# Nanobody design against a Photobacterium ribonuclease regulator

Target, a regulator of ribonuclease activity B domain-containing protein from Photobacterium: MKFPHDSDGEVLNRLYQDGFEFSLPTTIEFMVDFNSWPPPDKAIYALQSEFGALEFYQPEDDCLGYVLFTISDILSYELVINTQAKASDLAQEFDGVCEAWGVFIDPYTLN

Starting nanobody (VHH): QVQLVESGGGLVQTGDSLRLSCAASGRTLIINAMGWFRQAPGKERELVAAISWSDGSTYYADFAKGRFTISRDNAKNMLYLRMSSLKPEDTAVYYCAAYRGPRGLRSYSPAKYWGQGTQVTVSS

Folding the sequences together gives this model.
Amino acid sequence: MKFPHDSDGEVLNRLYQDGFEFSLPTTIEFMVDFNSWPPPDKAIYALQSEFGALEFYQPEDDCLGYVLFTISDILSYELVINTQAKASDLAQEFDGVCEAWGVFIDPYTLN
Amino acid sequence: QVQLVESGGGLVQTGDSLRLSCAASGRTLIINAMGWFRQAPGKERELVAAISWSDGSTYYADFAKGRFTISRDNAKNMLYLRMSSLKPEDTAVYYCAAYRGPRGLRSYSPAKYWGQGTQVTVSS
Repeated sequence: MKFPHDSDGEVLNRLYQDGFEFSLPTTIEFMVDFNSWPPPDKAIYALQSEFGALEFYQPEDDCLGYVLFTISDILSYELVINTQAKASDLAQEFDGVCEAWGVFIDPYTLN
Repeated sequence: QVQLVESGGGLVQTGDSLRLSCAASGRTLIINAMGWFRQAPGKERELVAAISWSDGSTYYADFAKGRFTISRDNAKNMLYLRMSSLKPEDTAVYYCAAYRGPRGLRSYSPAKYWGQGTQVTVSS
């Protein structure tokens, strides 16, 4: 399995090398950072309408606040790139950007 | 938007200690975690250790546990890796990396920002 040589592809390649099962759905977390907190209601409604339930994490110390949503689906490069792009499109007029995603995998459950 | 600059690499002997430093500058408020990766010739880049920027929790790869210590200085935007009991297999380019992932550490999340790397060579 080959992934593009960028930061998103590098994570997917590490998952592949570590025996991650790409044929089964997994929970994928996406984070939309906001330069101003809280995000305006219009940003919240737009993201909720597209992605469903949102979790809100206030700014702390030197960390921006962010909004988190999840997708349960087959993990793929196209999914993570398109989701980040869509979330950023919805958030950009409100100083939000989605440039981060992740999965949590217990090391003892990897193949 | 974020610049990372590593320092502290060099040639050392088996059993020596070495401290790597990484200075972060620019738009550092977007960083949720930082980490150290390494890449030996002909091998894939691998995570060494990571630290959450919000709560200070740490993660270590198995080969690093007991020998390496990651630490941070939020006031100076500095990340450190103290390496002790160095072995020839620790020879690699060490990279500082910064994440915009969820608060708390995740095993698999893209690091967004990378330093240029600093070479560590451990002679037998």

The target site spans strands, loops and a helical edge running from Ser7 to Asp18. It offers nonpolar surface at Met31 and along Trp101 to Ile105, along with acidic residues such as Glu29, Asp33 and Glu55. Numbering is sequential along each chain and follows no antibody scheme.

Nothing here is measured: all structures and effects on binding are computed. The reference is the best design so far, and each variant is built on it.

## 1. Gly101Pro

Of the starting nanobody and its CDR3 variant Gly101Pro, the better predicted binder is the variant. The start has no reliable pose, whereas the variant settles onto the target, with Pro101 just grazing target Met31. So little contact suggests that proline acts by restricting a flexible loop. The substitution is carried forward.

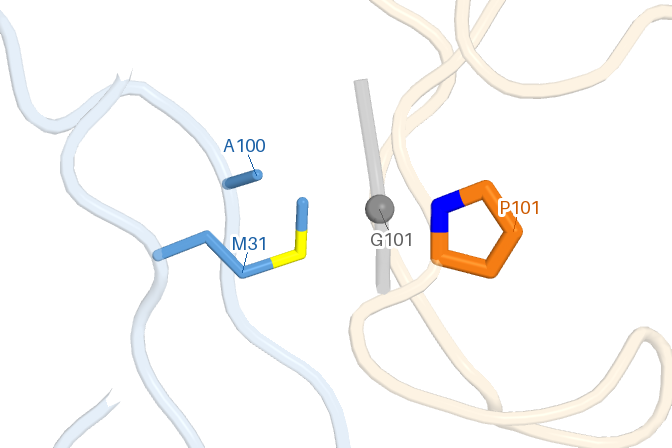
Gly101Pro near target Met31 and Ala100, with the old residue in gray, the new in orange and target residues in blue. Throughout, dashed lines are the polar contacts of just the one model drawn; the discussion ignores those that don't recur across predictions.

## 2. Tyr108Thr

Tyr108Thr, in CDR3, is predicted to yield a much looser binder. Tyr108 lies against target Arg14, Leu15, Asp18 and Ile105, hydrogen-bonds to Asp18 and pairs its backbone with that of Val103. Threonine is probably too short to span this patch, and the variant has no dependable pose.

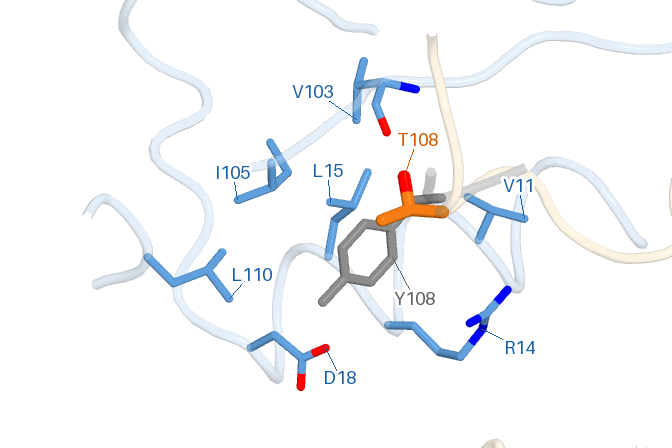
Tyr108Thr overlaid on the reference pose, beside target Arg14, Leu15, Asp18 and Ile105.

## 3. Asn32Trp

With Asn32Trp in CDR1, modelled binding is severely impaired. Asn32 only brushes target Met31 and Cys63, yet tryptophan leaves the binder's placement uncertain. Its bulky ring may not fit here.

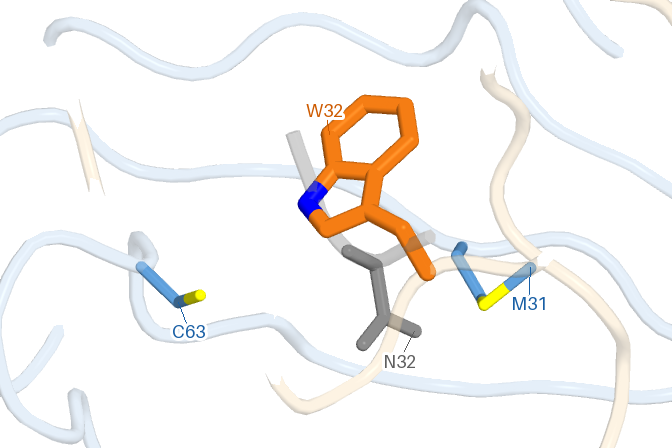
Asn32Trp beside target Met31 and Cys63.

## 4. Tyr108Ile

The Tyr108Ile variant is expected to bind far more weakly than the reference. No convincing complex emerges. Isoleucine is hydrophobic, but it cannot replace tyrosine's hydrogen bond to target Asp18 and probably covers target Leu15 and Ile105 less well.

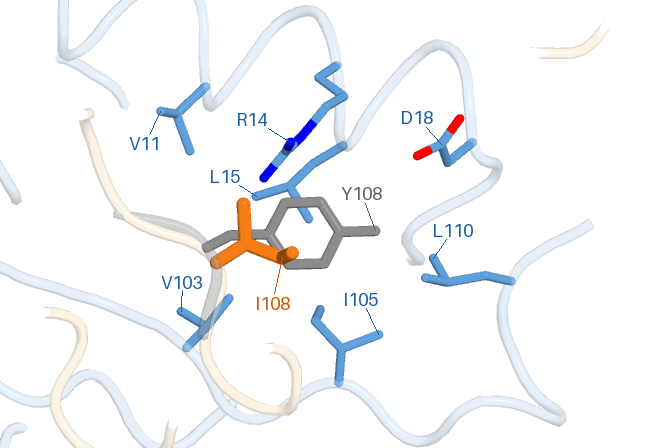
Tyr108Ile among target Arg14, Leu15, Asp18 and Ile105.

## 5. Tyr108Leu

Tyr108Leu hurts predicted binding. The pose is again unresolved, although the penalty is smaller than with threonine or isoleucine. Leucine branches farther from the backbone and may mimic tyrosine better, but it still lacks the ring and hydroxyl.

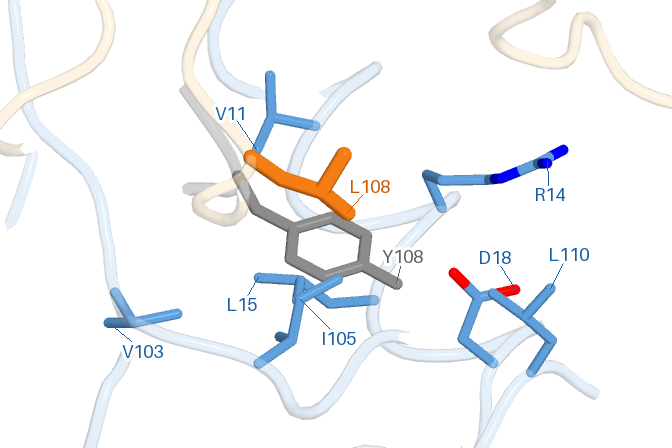
Tyr108Leu with target Leu15, Asp18, Val103 and Ile105.

## 6. Ser109Asp

Between the reference and the CDR3 variant Ser109Asp, the prediction strongly favors the reference. Ser109 lightly contacts target Val11, Arg14, Trp101 and Gly102, while the variant has no settled pose. Despite the nearby arginine, a carboxylate may be costly to bury in this partly nonpolar space.

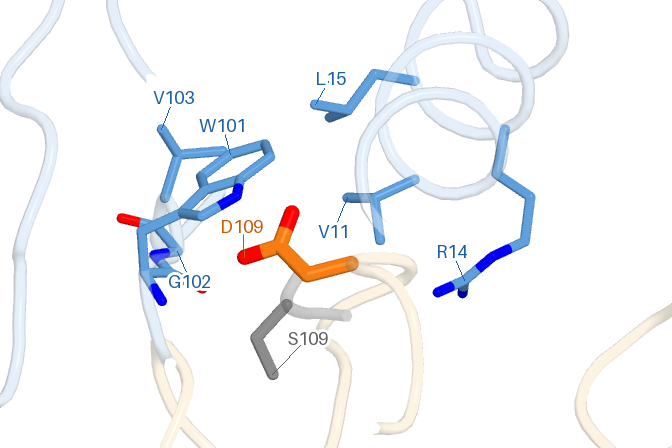
Ser109Asp overlaid on the reference pose, near target Val11, Arg14 and Trp101.

## 7. Trp53Ser

Trp53Ser, in CDR2, yields a looser predicted binder. Trp53 only skims target Asp62 and Cys63, so its contacts do little to explain why the variant loses a defined pose. The ring may support the binder's own loops.

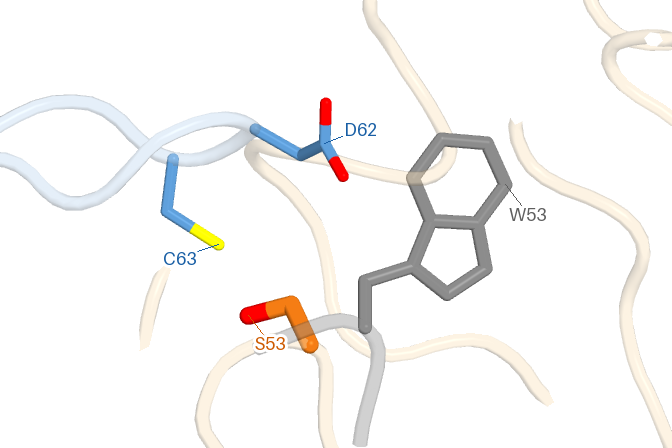
Trp53Ser overlaid on the reference pose, near target Asp62 and Cys63.

## 8. Leu29Phe and Pro102Gly

Under Leu29Phe in CDR1 and Pro102Gly in CDR3, computed binding is impaired. Leu29 rests on target Asp62 and Leu64, pairing backbones with the latter, and Pro102 covers target Glu29, Met31, Trp101 and Gly102. The variant cannot be placed reliably. Phenylalanine could crowd the target loop, or glycine could cost packing and rigidity, but neither effect is isolated.

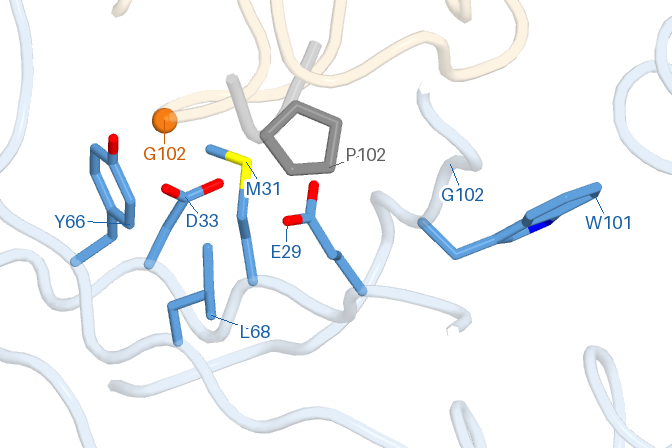
Pro102Gly overlaid on the reference pose, near target Glu29, Met31, Trp101 and Gly102.

## 9. Tyr108Thr and Pro110Ile

The variant combining Tyr108Thr and Pro110Ile in CDR3 is expected to bind much more weakly. In the reference, Pro110 sits against target Ser7, Val11 and Trp101, near the patch held by binder Tyr108. The variant lacks a credible pose, but so does Tyr108Thr alone, leaving isoleucine's effect unknown.

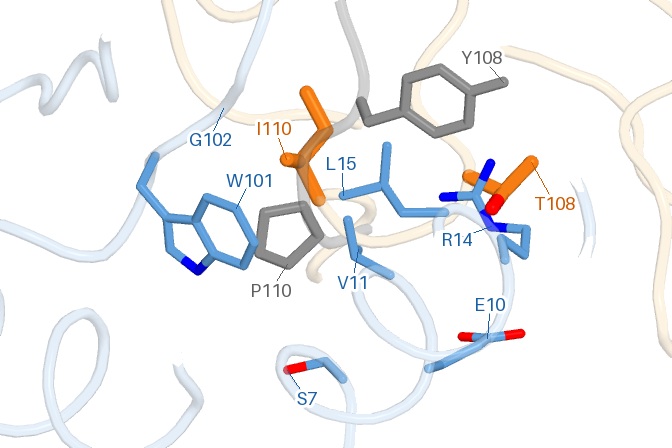
Tyr108Thr and Pro110Ile overlaid on the reference pose, near target Ser7, Val11, Arg14 and Trp101.

## 10. Arg100Gly

Arg100Gly, in CDR3, greatly hurts modelled binding. Arg100 lies along target Met31 and Ala100 and forms a salt bridge with target Asp33. Glycine removes both packing surface and charge and frees the backbone, any of which could explain why no clear pose remains.

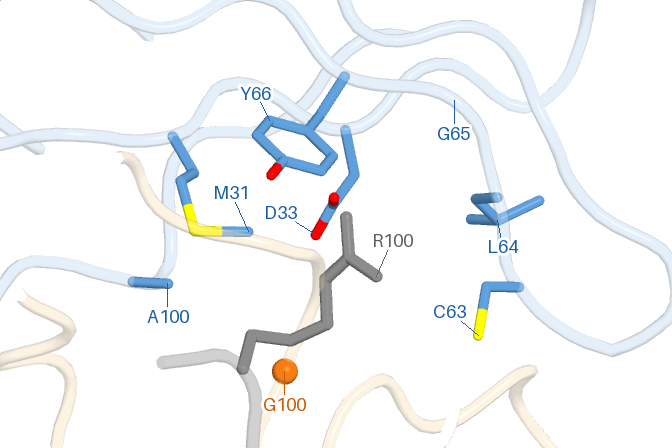
Arg100Gly overlaid on the reference pose, near target Met31, Asp33 and Ala100.

## 11. Ser109Ala and Ala111Val

Of the reference and the variant with Ser109Ala and Ala111Val in CDR3, the better predicted binder is the variant, by a wide margin. Where Ser109 makes only light contacts, Ala109 forms a backbone hydrogen bond to target Arg14. Val111 keeps alanine's faint contact with target Ser7 and adds one with Arg14. Binder framework residue Glu44 also gains packing against target Asn13 and a backbone hydrogen bond to Gln17.

The pair may seat the nanobody better against the helical edge, though neither substitution can be credited alone. Both are carried forward.

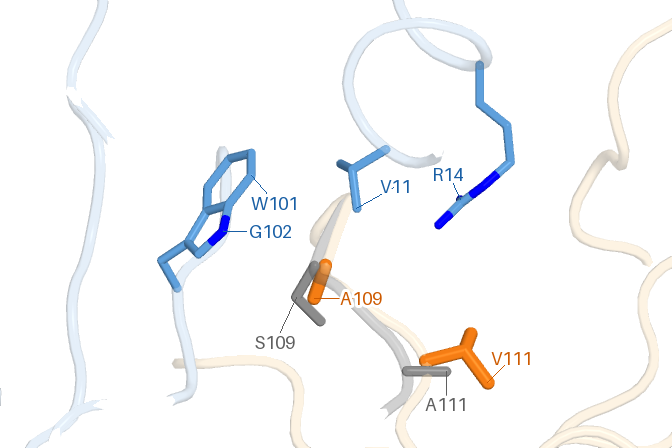
Ser109Ala and Ala111Val with target Val11, Arg14, Trp101 and Gly102.

## 12. Arg100Thr

Arg100Thr is predicted to yield a looser binder than the new reference. Threonine still meets target Met31 and Ala100, but loses the salt bridge to Asp33, the packing against Tyr66 and a hydrogen bond to the Leu64 backbone. A new contact between binder Lys112 and target Glu99 does not compensate. As with glycine, arginine's reach and charge seem to be missed.

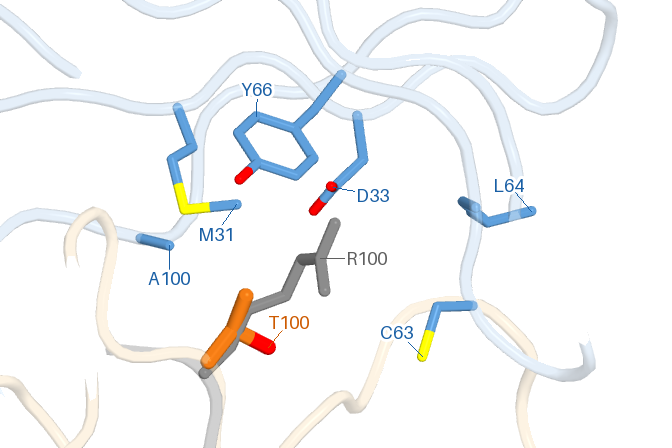
Arg100Thr with target Met31, Asp33, Leu64 and Tyr66.

## 13. Ser107Phe

With Ser107Phe in CDR3, modelled binding is improved. Serine scarcely reaches target Glu29, Val103 and Phe104, whereas phenylalanine nestles against these and Gly102. Binder Arg103 also gains a hydrogen bond to target Tyr57. The ring probably fills space that serine leaves empty, and the substitution is carried forward.

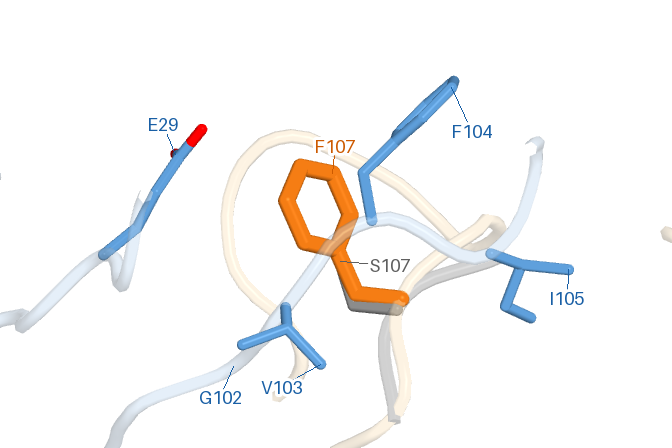
Ser107Phe with target Glu29, Gly102, Val103 and Phe104.

## 14. Asn32Arg

The Asn32Arg variant is expected to bind more weakly than the reference. Asparagine only grazes target Cys63, while arginine presses against Cys63 and Tyr66. Binder Arg27, Tyr108 and Lys112 gain contacts with target Asn35, Val11 and Glu99 respectively, but binder Glu44 loses its packing against target Asn13. The contacts do not readily explain the result. As with tryptophan, a large residue here may disturb the overall fit.

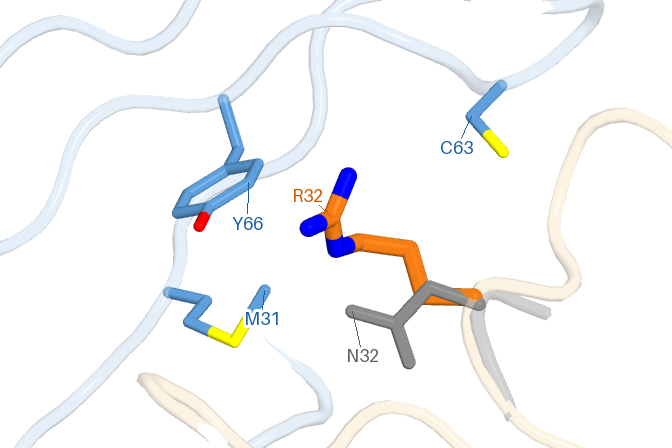
Asn32Arg with target Met31, Cys63 and Tyr66.

## 15. Arg106Lys

Arg106Lys, in CDR3, hurts predicted binding. Lysine retains the charge and the contact with target Phe104, but the backbone pairing with target Ile105 disappears. Binder Glu44 also lets go of target Asn13 and Gln17, and binder Arg103 loses its bond to target Tyr57. Arginine's shape may help hold the loop in register.

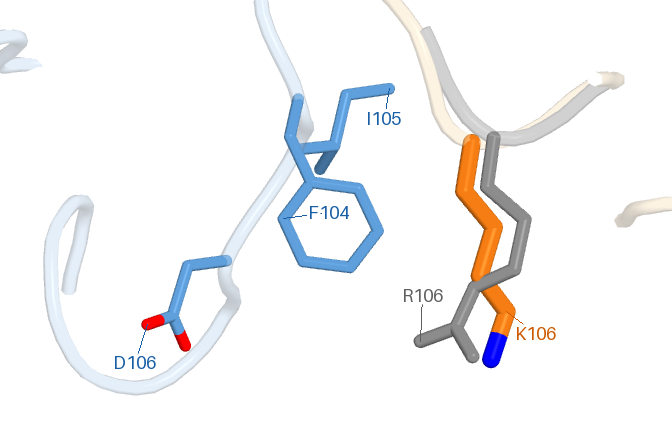
Arg106Lys with target Phe104, Ile105 and Asp106.

## 16. Leu105Trp

Between the reference and the CDR3 variant Leu105Trp, the reference is by far the better predicted binder. Leucine's glancing contact with target Ile105 gives way to an equally light one with Phe104. Binder Glu44 loses its hold on target Asn13 and Gln17, and binder Arg103 no longer lies against target Glu29. The added bulk appears to shift the binder for little local gain.

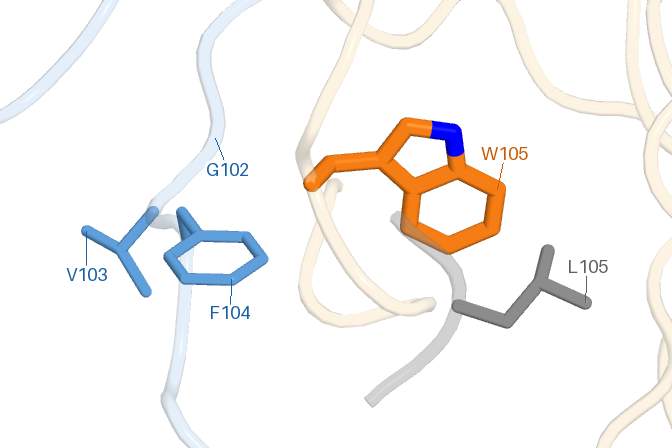
Leu105Trp with the reference overlaid on the variant's pose, near target Gly102, Val103 and Phe104.

## 17. Phe107Trp

Phe107Trp yields a looser binder in the prediction. Phenylalanine covers target Glu29, Gly102, Val103 and Phe104, whereas tryptophan makes no consistent target contact. Serine seems too small for this space and tryptophan too large.

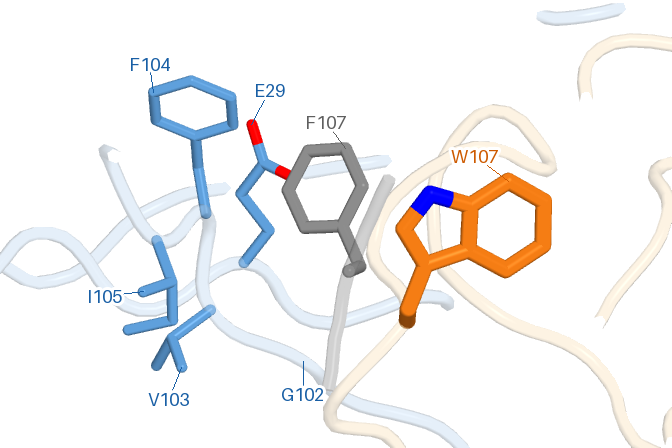
Phe107Trp with target Glu29, Gly102, Val103 and Phe104.

## The best design

Variant 13 is the best overall, carrying Gly101Pro, Ser107Phe, Ser109Ala and Ala111Val. It is predicted to bind far better than the start, with a confidently modelled interface.

Final sequence: QVQLVESGGGLVQTGDSLRLSCAASGRTLIINAMGWFRQAPGKERELVAAISWSDGSTYYADFAKGRFTISRDNAKNMLYLRMSSLKPEDTAVYYCAAYRPPRGLRFYAPVKYWGQGTQVTVSS

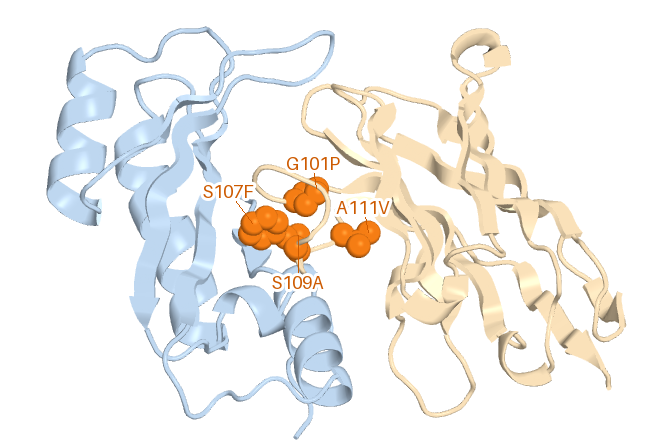
The final complex, with the target in pale blue, the binder in pale orange and substituted side chains as orange spheres.

## What the target wants from a binder

The predictions favor an interface carried by CDR3. Long, positive side chains suit the acidic strands: binder Arg100 pairs with target Asp33, and binder Arg103 with target Glu29 and Glu55. Binder Arg106 and Tyr108 make backbone hydrogen bonds with target Ile105 and Val103 respectively, and the tyrosine also reaches target Asp18. Between them, position 107 favors a ring the size of phenylalanine.

Binder Pro102 and Pro110 supply compact packing, Pro101 probably steadies the loop, and the small nonpolar residues Ala109 and Val111 are favored together. Outside CDR3, binder Leu29 and Ile30 hold the target loop around Leu64, binder Tyr59 meets target Ile105, and framework Phe37 and Glu44 rest against the helical edge.

The predictions argue against shortening binder Arg100 or Trp53, exchanging Tyr108 for a smaller nonaromatic residue, or placing lysine at 106 or aspartate at 109. They also disfavor large residues at 32 and tryptophan at 105 or 107: a light contact does not always mean there is room to grow.